Researcher: The target is an HD domain-containing protein from the Terrabacteria group.

Target sequence: METVSFVDMVDGTREDYELIFAEVAAHKARHLPDQLMDTLRSMIGPTFGYRIDRYRHSLQSATRALRNGEPDEMVVAALFHDIADPIAPENHSAVAAEVLKPYVDERTHWIIRHHGLFQGYYYFHHLGGDRDARNLFREHRWFDDCAAFCAEYDQNCFDPDYDDMALDEFEPLVREVFGRDTRYPMVDLA

Starting minibinder: RKMTREEFIEFLRELFREKEAAFLEKHGEDSADPNDPEYEDFLDDFEDLYLELFYANAAEQAQ

In silico complex, binder last:
Amino acid sequence: METVSFVDMVDGTREDYELIFAEVAAHKARHLPDQLMDTLRSMIGPTFGYRIDRYRHSLQSATRALRNGEPDEMVVAALFHDIADPIAPENHSAVAAEVLKPYVDERTHWIIRHHGLFQGYYYFHHLGGDRDARNLFREHRWFDDCAAFCAEYDQNCFDPDYDDMALDEFEPLVREVFGRDTRYPMVDLA
Amino acid sequence: RKMTREEFIEFLRELFREKEAAFLEKHGEDSADPNDPEYEDFLDDFEDLYLELFYANAAEQAQ
């Protein structure tokens, strides 16, 4: 594999960084969908007291979104809405939203960004909090949309008897959504 | 010391009022518009703080 000669970034030339960014772009194109799906598979096993693990939870969210006729990017967003839970449990919603941000519209990003606060409607009051903490965003244009996401595609997705689809059934959709060109490709800024 | 649920909720409401007052002092009294990008950033920042404090309080209640 060709590499640049520098060992300190300050010594790199334009040509050096063109090589590097082309390699990053090619690697992303080949591997990003697989890395995301492997991260979902890494959530198999621990249930944290729920009746199913986060892997099955994610499949149920995506399955309910698909069966309700949501756009492809919302189905994929539902599939990955908890993807950051293993590595960023305190702010998993913000991290998951930023993973999706280059590939989904602003409405879908906003819904995932805030779903953790809105999900609190179902449990915060049992743990000493305010179930209506989501009212911080009461006047936001997508308040009802985020509330609906949680009601229909999240809080009801812990059922071991639900007939959720397998990850392989979502794979073409995952590859389509994450294979889209972003508005500002890394190599076109020259 | 552990807060009651009512004390915790009031603490967070007072904290929001303090932080919003500071935002308005910096940006003007008419800047509290939930569709204004600067105010949206403020609300996002407060959301993150809320979740941090909620989980810390929930952990203390469980001990």
């Amino acid at each position: 594999m060709e590499t640049v000669s520098f060992v300190d970034m300050v010594d790199g030339t334009r040509e050096d960084y063109e090589l590097i960014f082309a390699e990053v772009a090619a690697h992303k194109a080949r591997h990003l969908p697989d890395q995301l799906m492997d991260t979902l598979r890494s959530m198999i096993g621990p249930t944290f007291g729920y009746r199913i693990d986060r892997y099955r939870h994610s499949l149920q969210s995506a399955t309910r979104a698909l069966r309700n006729g949501e756009p492809d990017e919302m189905v994929v967003a539902a599939l990955f809405h908890d993807i950051a839970d293993p590595i960023a449990p305190e702010n998993h919603s913000a991290v998951a939203a930023e993973v999706l941000k280059p590939y989904v519209d602003e409405r879908t990003h906003w819904i995932i960004r805030h779903h953790g606060l809105f999900q609190g409607y179902y449990y915060f009051h049992h743990l000493g909090g305010d179930r209506d903490a989501r009212n911080l965003f009461r006047e936001h244009r997508w308040f009802d949309d985020c509330a609906a996401f949680c009601a229909e595609y999240d809080q009801n997705c812990f059922d071991p008897d639900y007939d959720d689809m397998a990850l392989d059934e979502f794979e073409p959709l995952v590859r389509e959504v994450f294979g889209r060109d972003t508005r500002y490709p890394m190599v076109d800024l020259a | 010391r552990k807060m009651t649920r009512e004390e915790f909720i009031e603490f967070l409401r007072e904290l929001f009022r303090e932080k919003e007052a500071a935002f308005l002092e910096k940006h003007g009294e008419d800047s509290a518009d939930p569709n204004d990008p600067e105010y949206e950033d403020f609300l996002d920042d407060f959301e993150d703080l809320y979740l941090e404090l909620f989980y810390a309080n929930a952990a203390e209640q469980a001990q």

Modeller: All structures and effects of swaps here are computed predictions, not measurements.

Researcher: The first design is R5Y/D48N. The binder's Arg5, in helix 1, meets the target's Gly128 and hydrogen-bonds to the Gly129 backbone. Its Asp48, in helix 2, forms a salt bridge with the target's Arg113. What happens?

Modeller: This is expected to be a much weaker binder, with no reliable placement on the target. Neutral asparagine cannot keep the salt bridge, but either swap could be responsible.

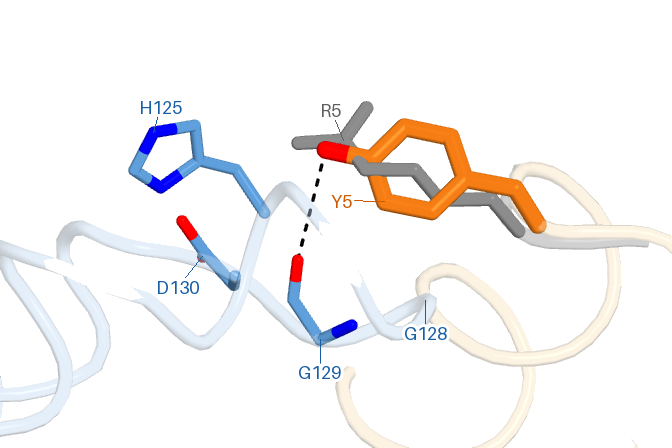
R5Y near the target's Gly128 and Gly129, with old side chains gray, new ones orange and target residues blue. Throughout, dashed lines are the polar contacts of just the one model drawn; the text follows the consensus of the predictions, so the two can differ.

Researcher: What about D48E/Y50W/F54M/A58E, all in helix 2? Besides Asp48, this changes Tyr50, against the target's Leu117, Phe124 and Ala133; Phe54, against its Tyr123, Phe124, Leu127 and Gly129; and Ala58, which grazes its Leu127.

Modeller: The swaps are predicted to destabilize the complex severely, leaving the docking uncertain. Reshaping neighboring aromatics may spoil their fit on this hydrophobic patch.

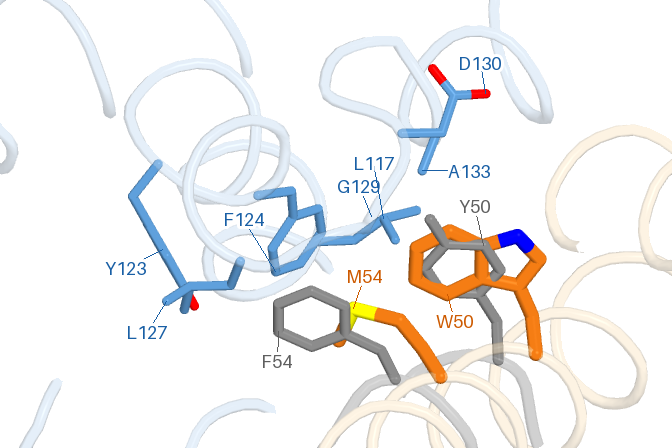
Y50W/F54M beside the target's Leu117, Tyr123 and Phe124.

Researcher: And R5Y/F16G? Along with Arg5, it replaces Phe16, a helix 1 residue resting on the target's Leu136.

Modeller: That is expected to reduce affinity sharply, and no dependable arrangement emerges. Glycine removes a hydrophobic side chain and may loosen the helix, though R5Y could also contribute.

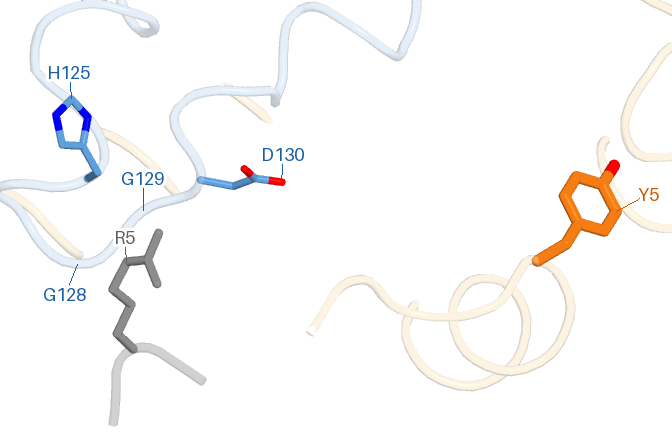
R5Y, overlaid on the baseline's pose, near the target's Gly128 and Gly129.

Researcher: How does R13H fare? Arg13, in helix 1, only brushes the target's Asp130.

Modeller: Predicted affinity is essentially unchanged, so the baseline stays. His13 makes no lasting contact, while the binder's Phe8 now meets the target's Gly129. Position 13 seems peripheral.

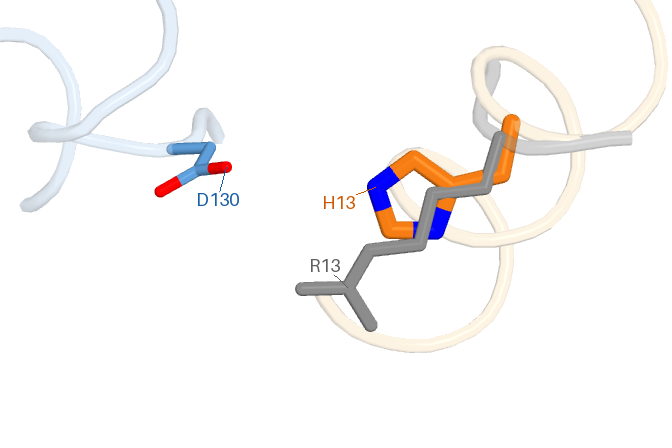
R13H near the target's Asp130.

Researcher: Next is R5I/I9P. Ile9, one turn beyond Arg5, lies against the target's Gly129 and Asp130.

Modeller: A far weaker binder is expected. Ile5 touches the target's Leu127 and Gly128, and Pro9 its Gly128, but the hydrogen bond to Gly129 is gone. Proline may also distort helix 1. New contacts from the binder's loop to the target's Glu139, His140 and Arg141 do not compensate.

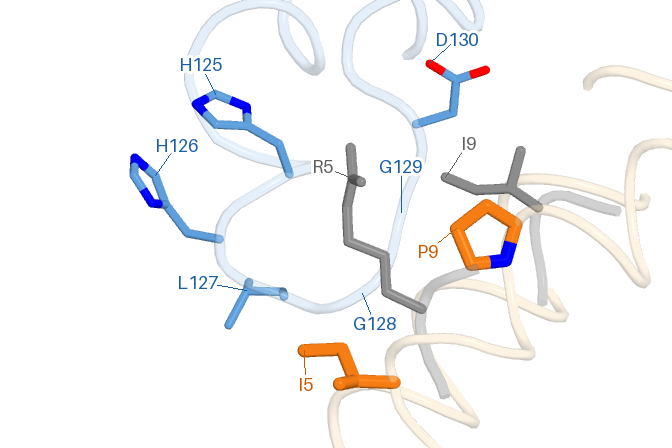
R5I/I9P along the target's Leu127 to Asp130.

Researcher: Consider R5H/F8Y/Y50K/L51F. Beyond Arg5 and Tyr50, it alters Phe8, which skims the target's Gly128, and Leu51, in helix 2, which contacts its Leu117.

Modeller: The set is predicted to destabilize the complex greatly, and its placement is unresolved. A charged lysine on the hydrophobic patch is a plausible cause, but no swap is isolated.

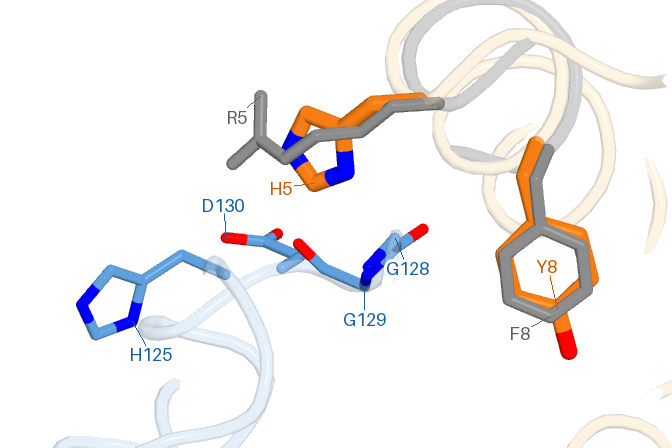
R5H/F8Y, overlaid on the baseline's pose, near the target's Gly128 and Gly129.

Researcher: What does Y50A do alone, removing the ring that covers the target's Leu117, Phe124 and Ala133?

Modeller: It is expected to reduce affinity drastically. The binder finds no convincing position, suggesting that this ring is an anchor which alanine is too small to replace.

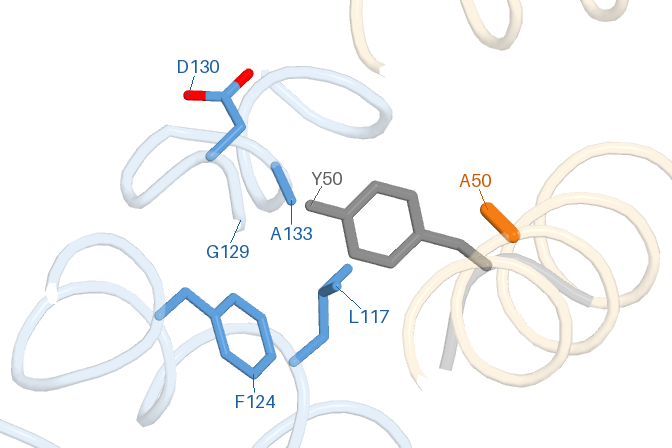
Y50A opposite the target's Leu117, Phe124 and Ala133.

Researcher: And R5Y/A58F, changing Arg5 at the target's glycine loop and Ala58 at the edge of its Leu127?

Modeller: Again, a much weaker binder is expected, with uncertain docking. Every design containing R5Y has fared badly, so a ring may fit poorly there, although it always comes with another swap.

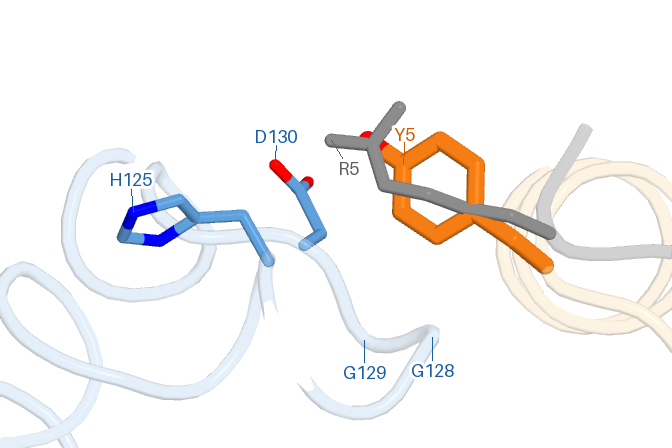
R5Y beside the target's His125, Gly128 and Gly129.

Researcher: What about L51F by itself? Leu51 reaches only the target's Leu117.

Modeller: It is predicted to stabilize the complex and becomes the baseline. Phe51 spans the target's Gly116, Leu117 and Phe124, so the larger ring probably covers the patch more fully. The binder's Asn57 gains a hydrogen bond to the target's Gly128 backbone, while its Tyr55 loses one to Tyr123. The earlier loss with L51F likely came from the accompanying swaps.

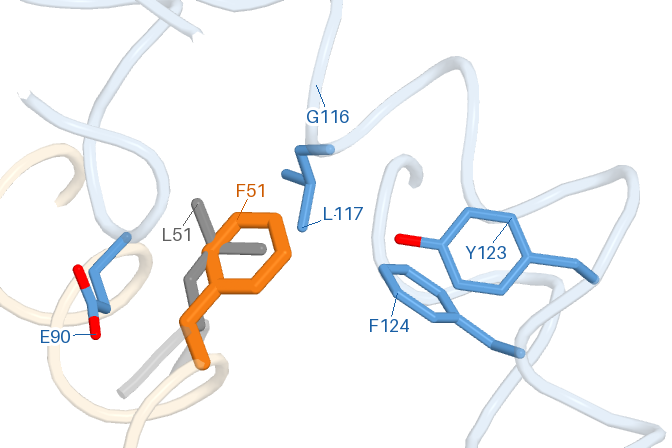
L51F beside the target's Gly116, Leu117 and Phe124.

Researcher: On that baseline, take R5Q/N57H. Arg5 now touches the target's His125, Gly128 and Gly129, and Asn57, in helix 2, bonds to its Gly128 backbone.

Modeller: Affinity is expected to stay about level, and the pair is not kept. Gln5 hydrogen-bonds to the target's Gly129 backbone, and His57 keeps the Gly128 bond while leaning on that residue. The binder's Tyr50 loses a bond to the target's Asp130 backbone. Position 5 apparently needs no positive charge.

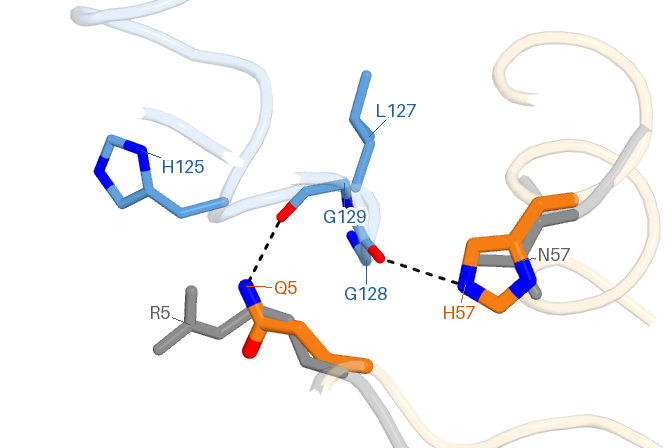
R5Q/N57H around the target's Gly128 and Gly129.

Researcher: Then P34A/Y50F/F51W/F54S? Pro34, in the binder's loop, touches the target's Glu139, and the three aromatics cover the patch around its Phe124.

Modeller: These are predicted to destabilize the complex heavily. Phe50 and Trp51 keep their hydrophobic partners, and Ala34 adds the target's His140. However, Phe50 cannot hydrogen-bond to its Asp130, and Ser54 makes no sustained contact. Losing the Phe54 ring is the likeliest cause.

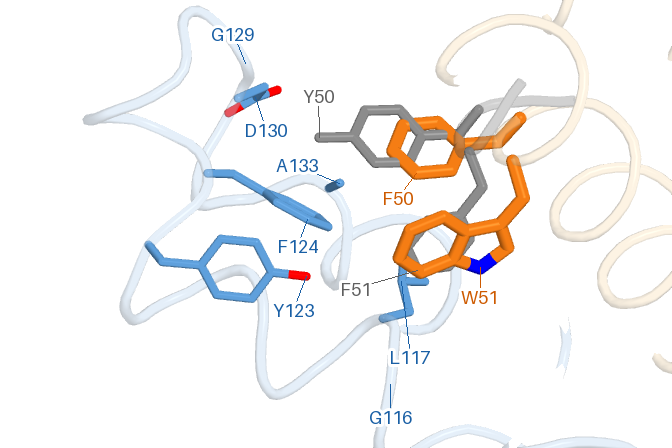
Y50F/F51W against the target's Gly116, Leu117, Phe124 and Ala133.

Researcher: How about L12E/E40Q/L43Y/F54R? Leu12 grazes the target's Asp130, and Glu40 its Trp110, His140 and Arg141. Leu43, in helix 2, sits on its Leu136 and Phe137, and Phe54 on its Phe124 patch.

Modeller: Expect a far weaker binder, with no trustworthy predicted placement. Putting charges where Leu12 and Phe54 were may disrupt hydrophobic packing, and tyrosine may crowd position 43.

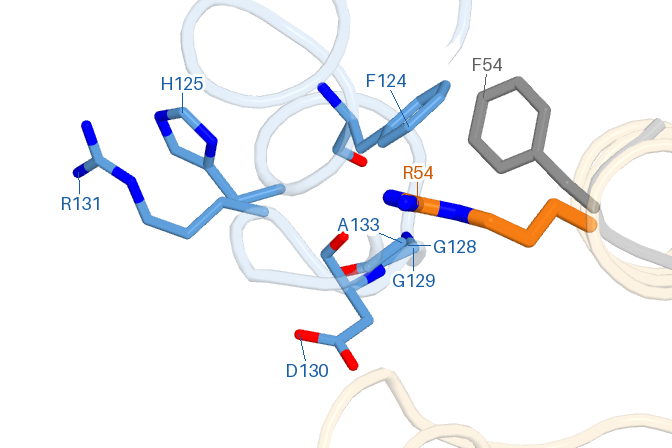
F54R, overlaid on the baseline's pose, near the target's Phe124 and Gly129.

Researcher: What of P34A/D44N? Pro34 meets the target's Glu139, and Asp44, in helix 2, hydrogen-bonds to its His114.

Modeller: The pair is expected to enhance affinity and is carried forward. Ala34 touches the target's Glu139 and His140, while Asn44 only skims its Arg113, His114 and Phe137. The binder's Asn35 gains a hydrogen bond to the Glu139 backbone, and its Glu40 gains one to the target's Trp110. Removing proline may let the loop settle closer, but neither swap appears alone.

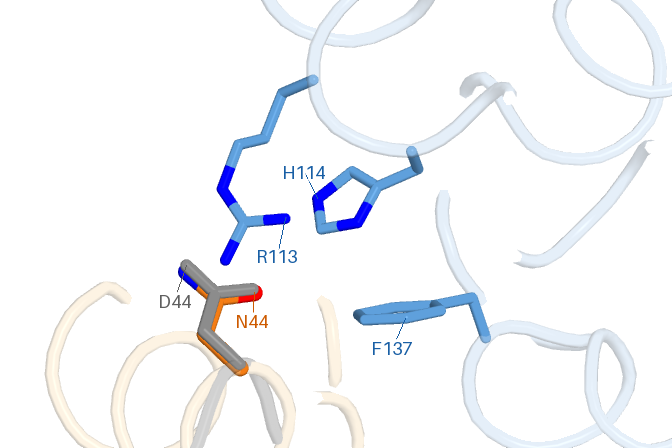
D44N near the target's Arg113, His114 and Phe137.

Researcher: Now R5Q/N44T/Y55R/N57H. Arg5 and Asn57 flank the target's Gly128, Asn44 lightly touches the area around its His114, and Tyr55, in helix 2, has no regular partner.

Modeller: This is expected to be a stronger binder and becomes the baseline. Thr44 rests against the target's His114, and Arg55 reaches its Glu90, hydrogen-bonding to the backbone. Gln5 and His57 bond to the glycine loop as before. Since that pair was neutral earlier, the gain plausibly comes from positions 44 or 55, where arginine suits an acidic neighbor.

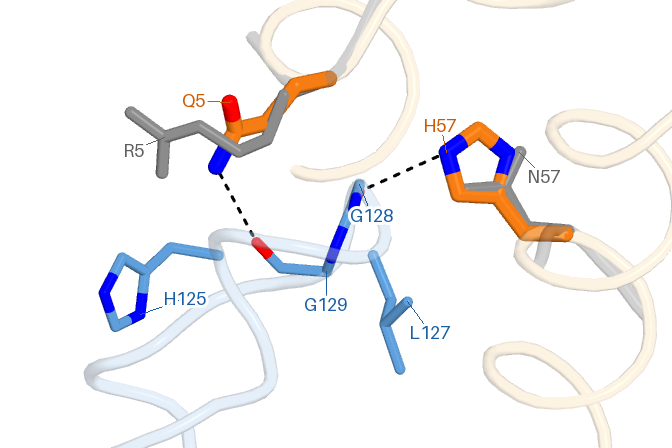
R5Q/N57H beside the target's Leu127, Gly128 and Gly129.

Researcher: And F16H/E40N/F51R/F54I? Phe16 contacts the target's Leu136, Glu40 bonds to its Trp110 and His140, and Phe51 and Phe54 share its Leu117 and Phe124 patch.

Modeller: Together they are expected to reduce affinity steeply, and the docking becomes unreliable. Losing the phenylalanines probably strips away hydrophobic contact, and the shorter Asn40 may not reach its partners.

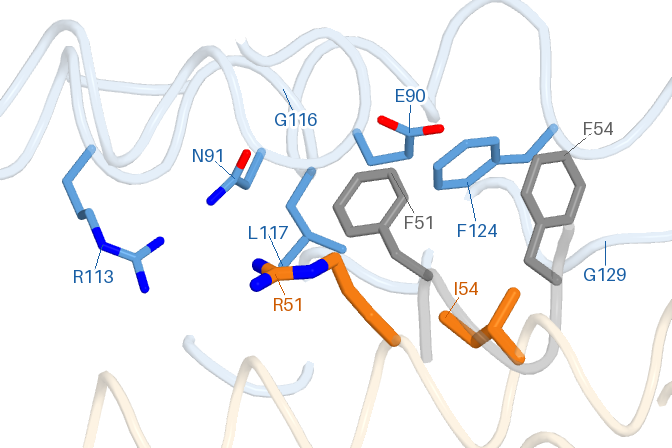
F51R/F54I facing the target's Gly116, Leu117 and Phe124.

Researcher: What about F8I/Y50G/F51Y/Q61L? Phe8 touches the target's Gly129, Tyr50 and Phe51 cover its Leu117 and Phe124, and Gln61, late in helix 2, brushes its Leu127.

Modeller: The combination is predicted to destabilize the complex badly. Ile8 and Gly50 lose contact, Tyr51 retains only the target's Phe124, and Leu61 stays marginal. The binder's Glu47 also loses its salt bridge to the target's Arg113. Y50G is the main suspect, given the result with Y50A.

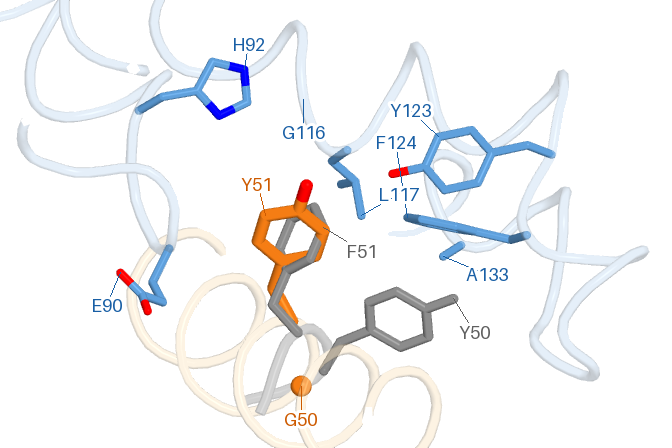
F51Y/Y50G near the target's Leu117, Phe124 and Ala133.

Researcher: Which design is best overall?

Modeller: The baseline carrying R5Q/P34A/D44T/L51F/Y55R/N57H relative to the start. It is expected to be a much stronger binder, with a confidently predicted interface.

Final sequence: RKMTQEEFIEFLRELFREKEAAFLEKHGEDSADANDPEYEDFLTDFEDLYFELFRAHAAEQAQ

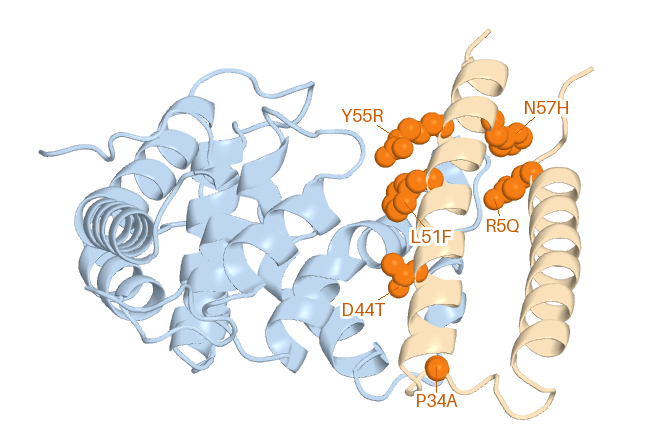
The final complex, with the target pale blue, the binder pale orange and side chains that differ from the start as orange spheres.

Researcher: What does this target want from a binder?

Modeller: The predictions favor aromatics at binder positions 50, 51 and 54 over the target's Leu117 and Phe124 patch, with single swaps supporting Tyr50 and Phe51 most directly. Hydrophobic Phe16, Leu43 and Phe46 cover the target's Leu136, and acidic Glu47 and Asp48 pair with its Arg113.

Around the rim, the favored design uses hydrogen bonds: Gln5 and His57 to the target's glycine loop, Asn35 to its Glu139 and Arg141, Glu40 to its Trp110 and His140, and Arg55 to its Glu90. Small side chains fit at binder positions 34 and 44.

The predictions argue against small or charged replacements for the central aromatics, proline or glycine within helix 1, and tyrosine at position 5, though most of those warnings rest on combined swaps.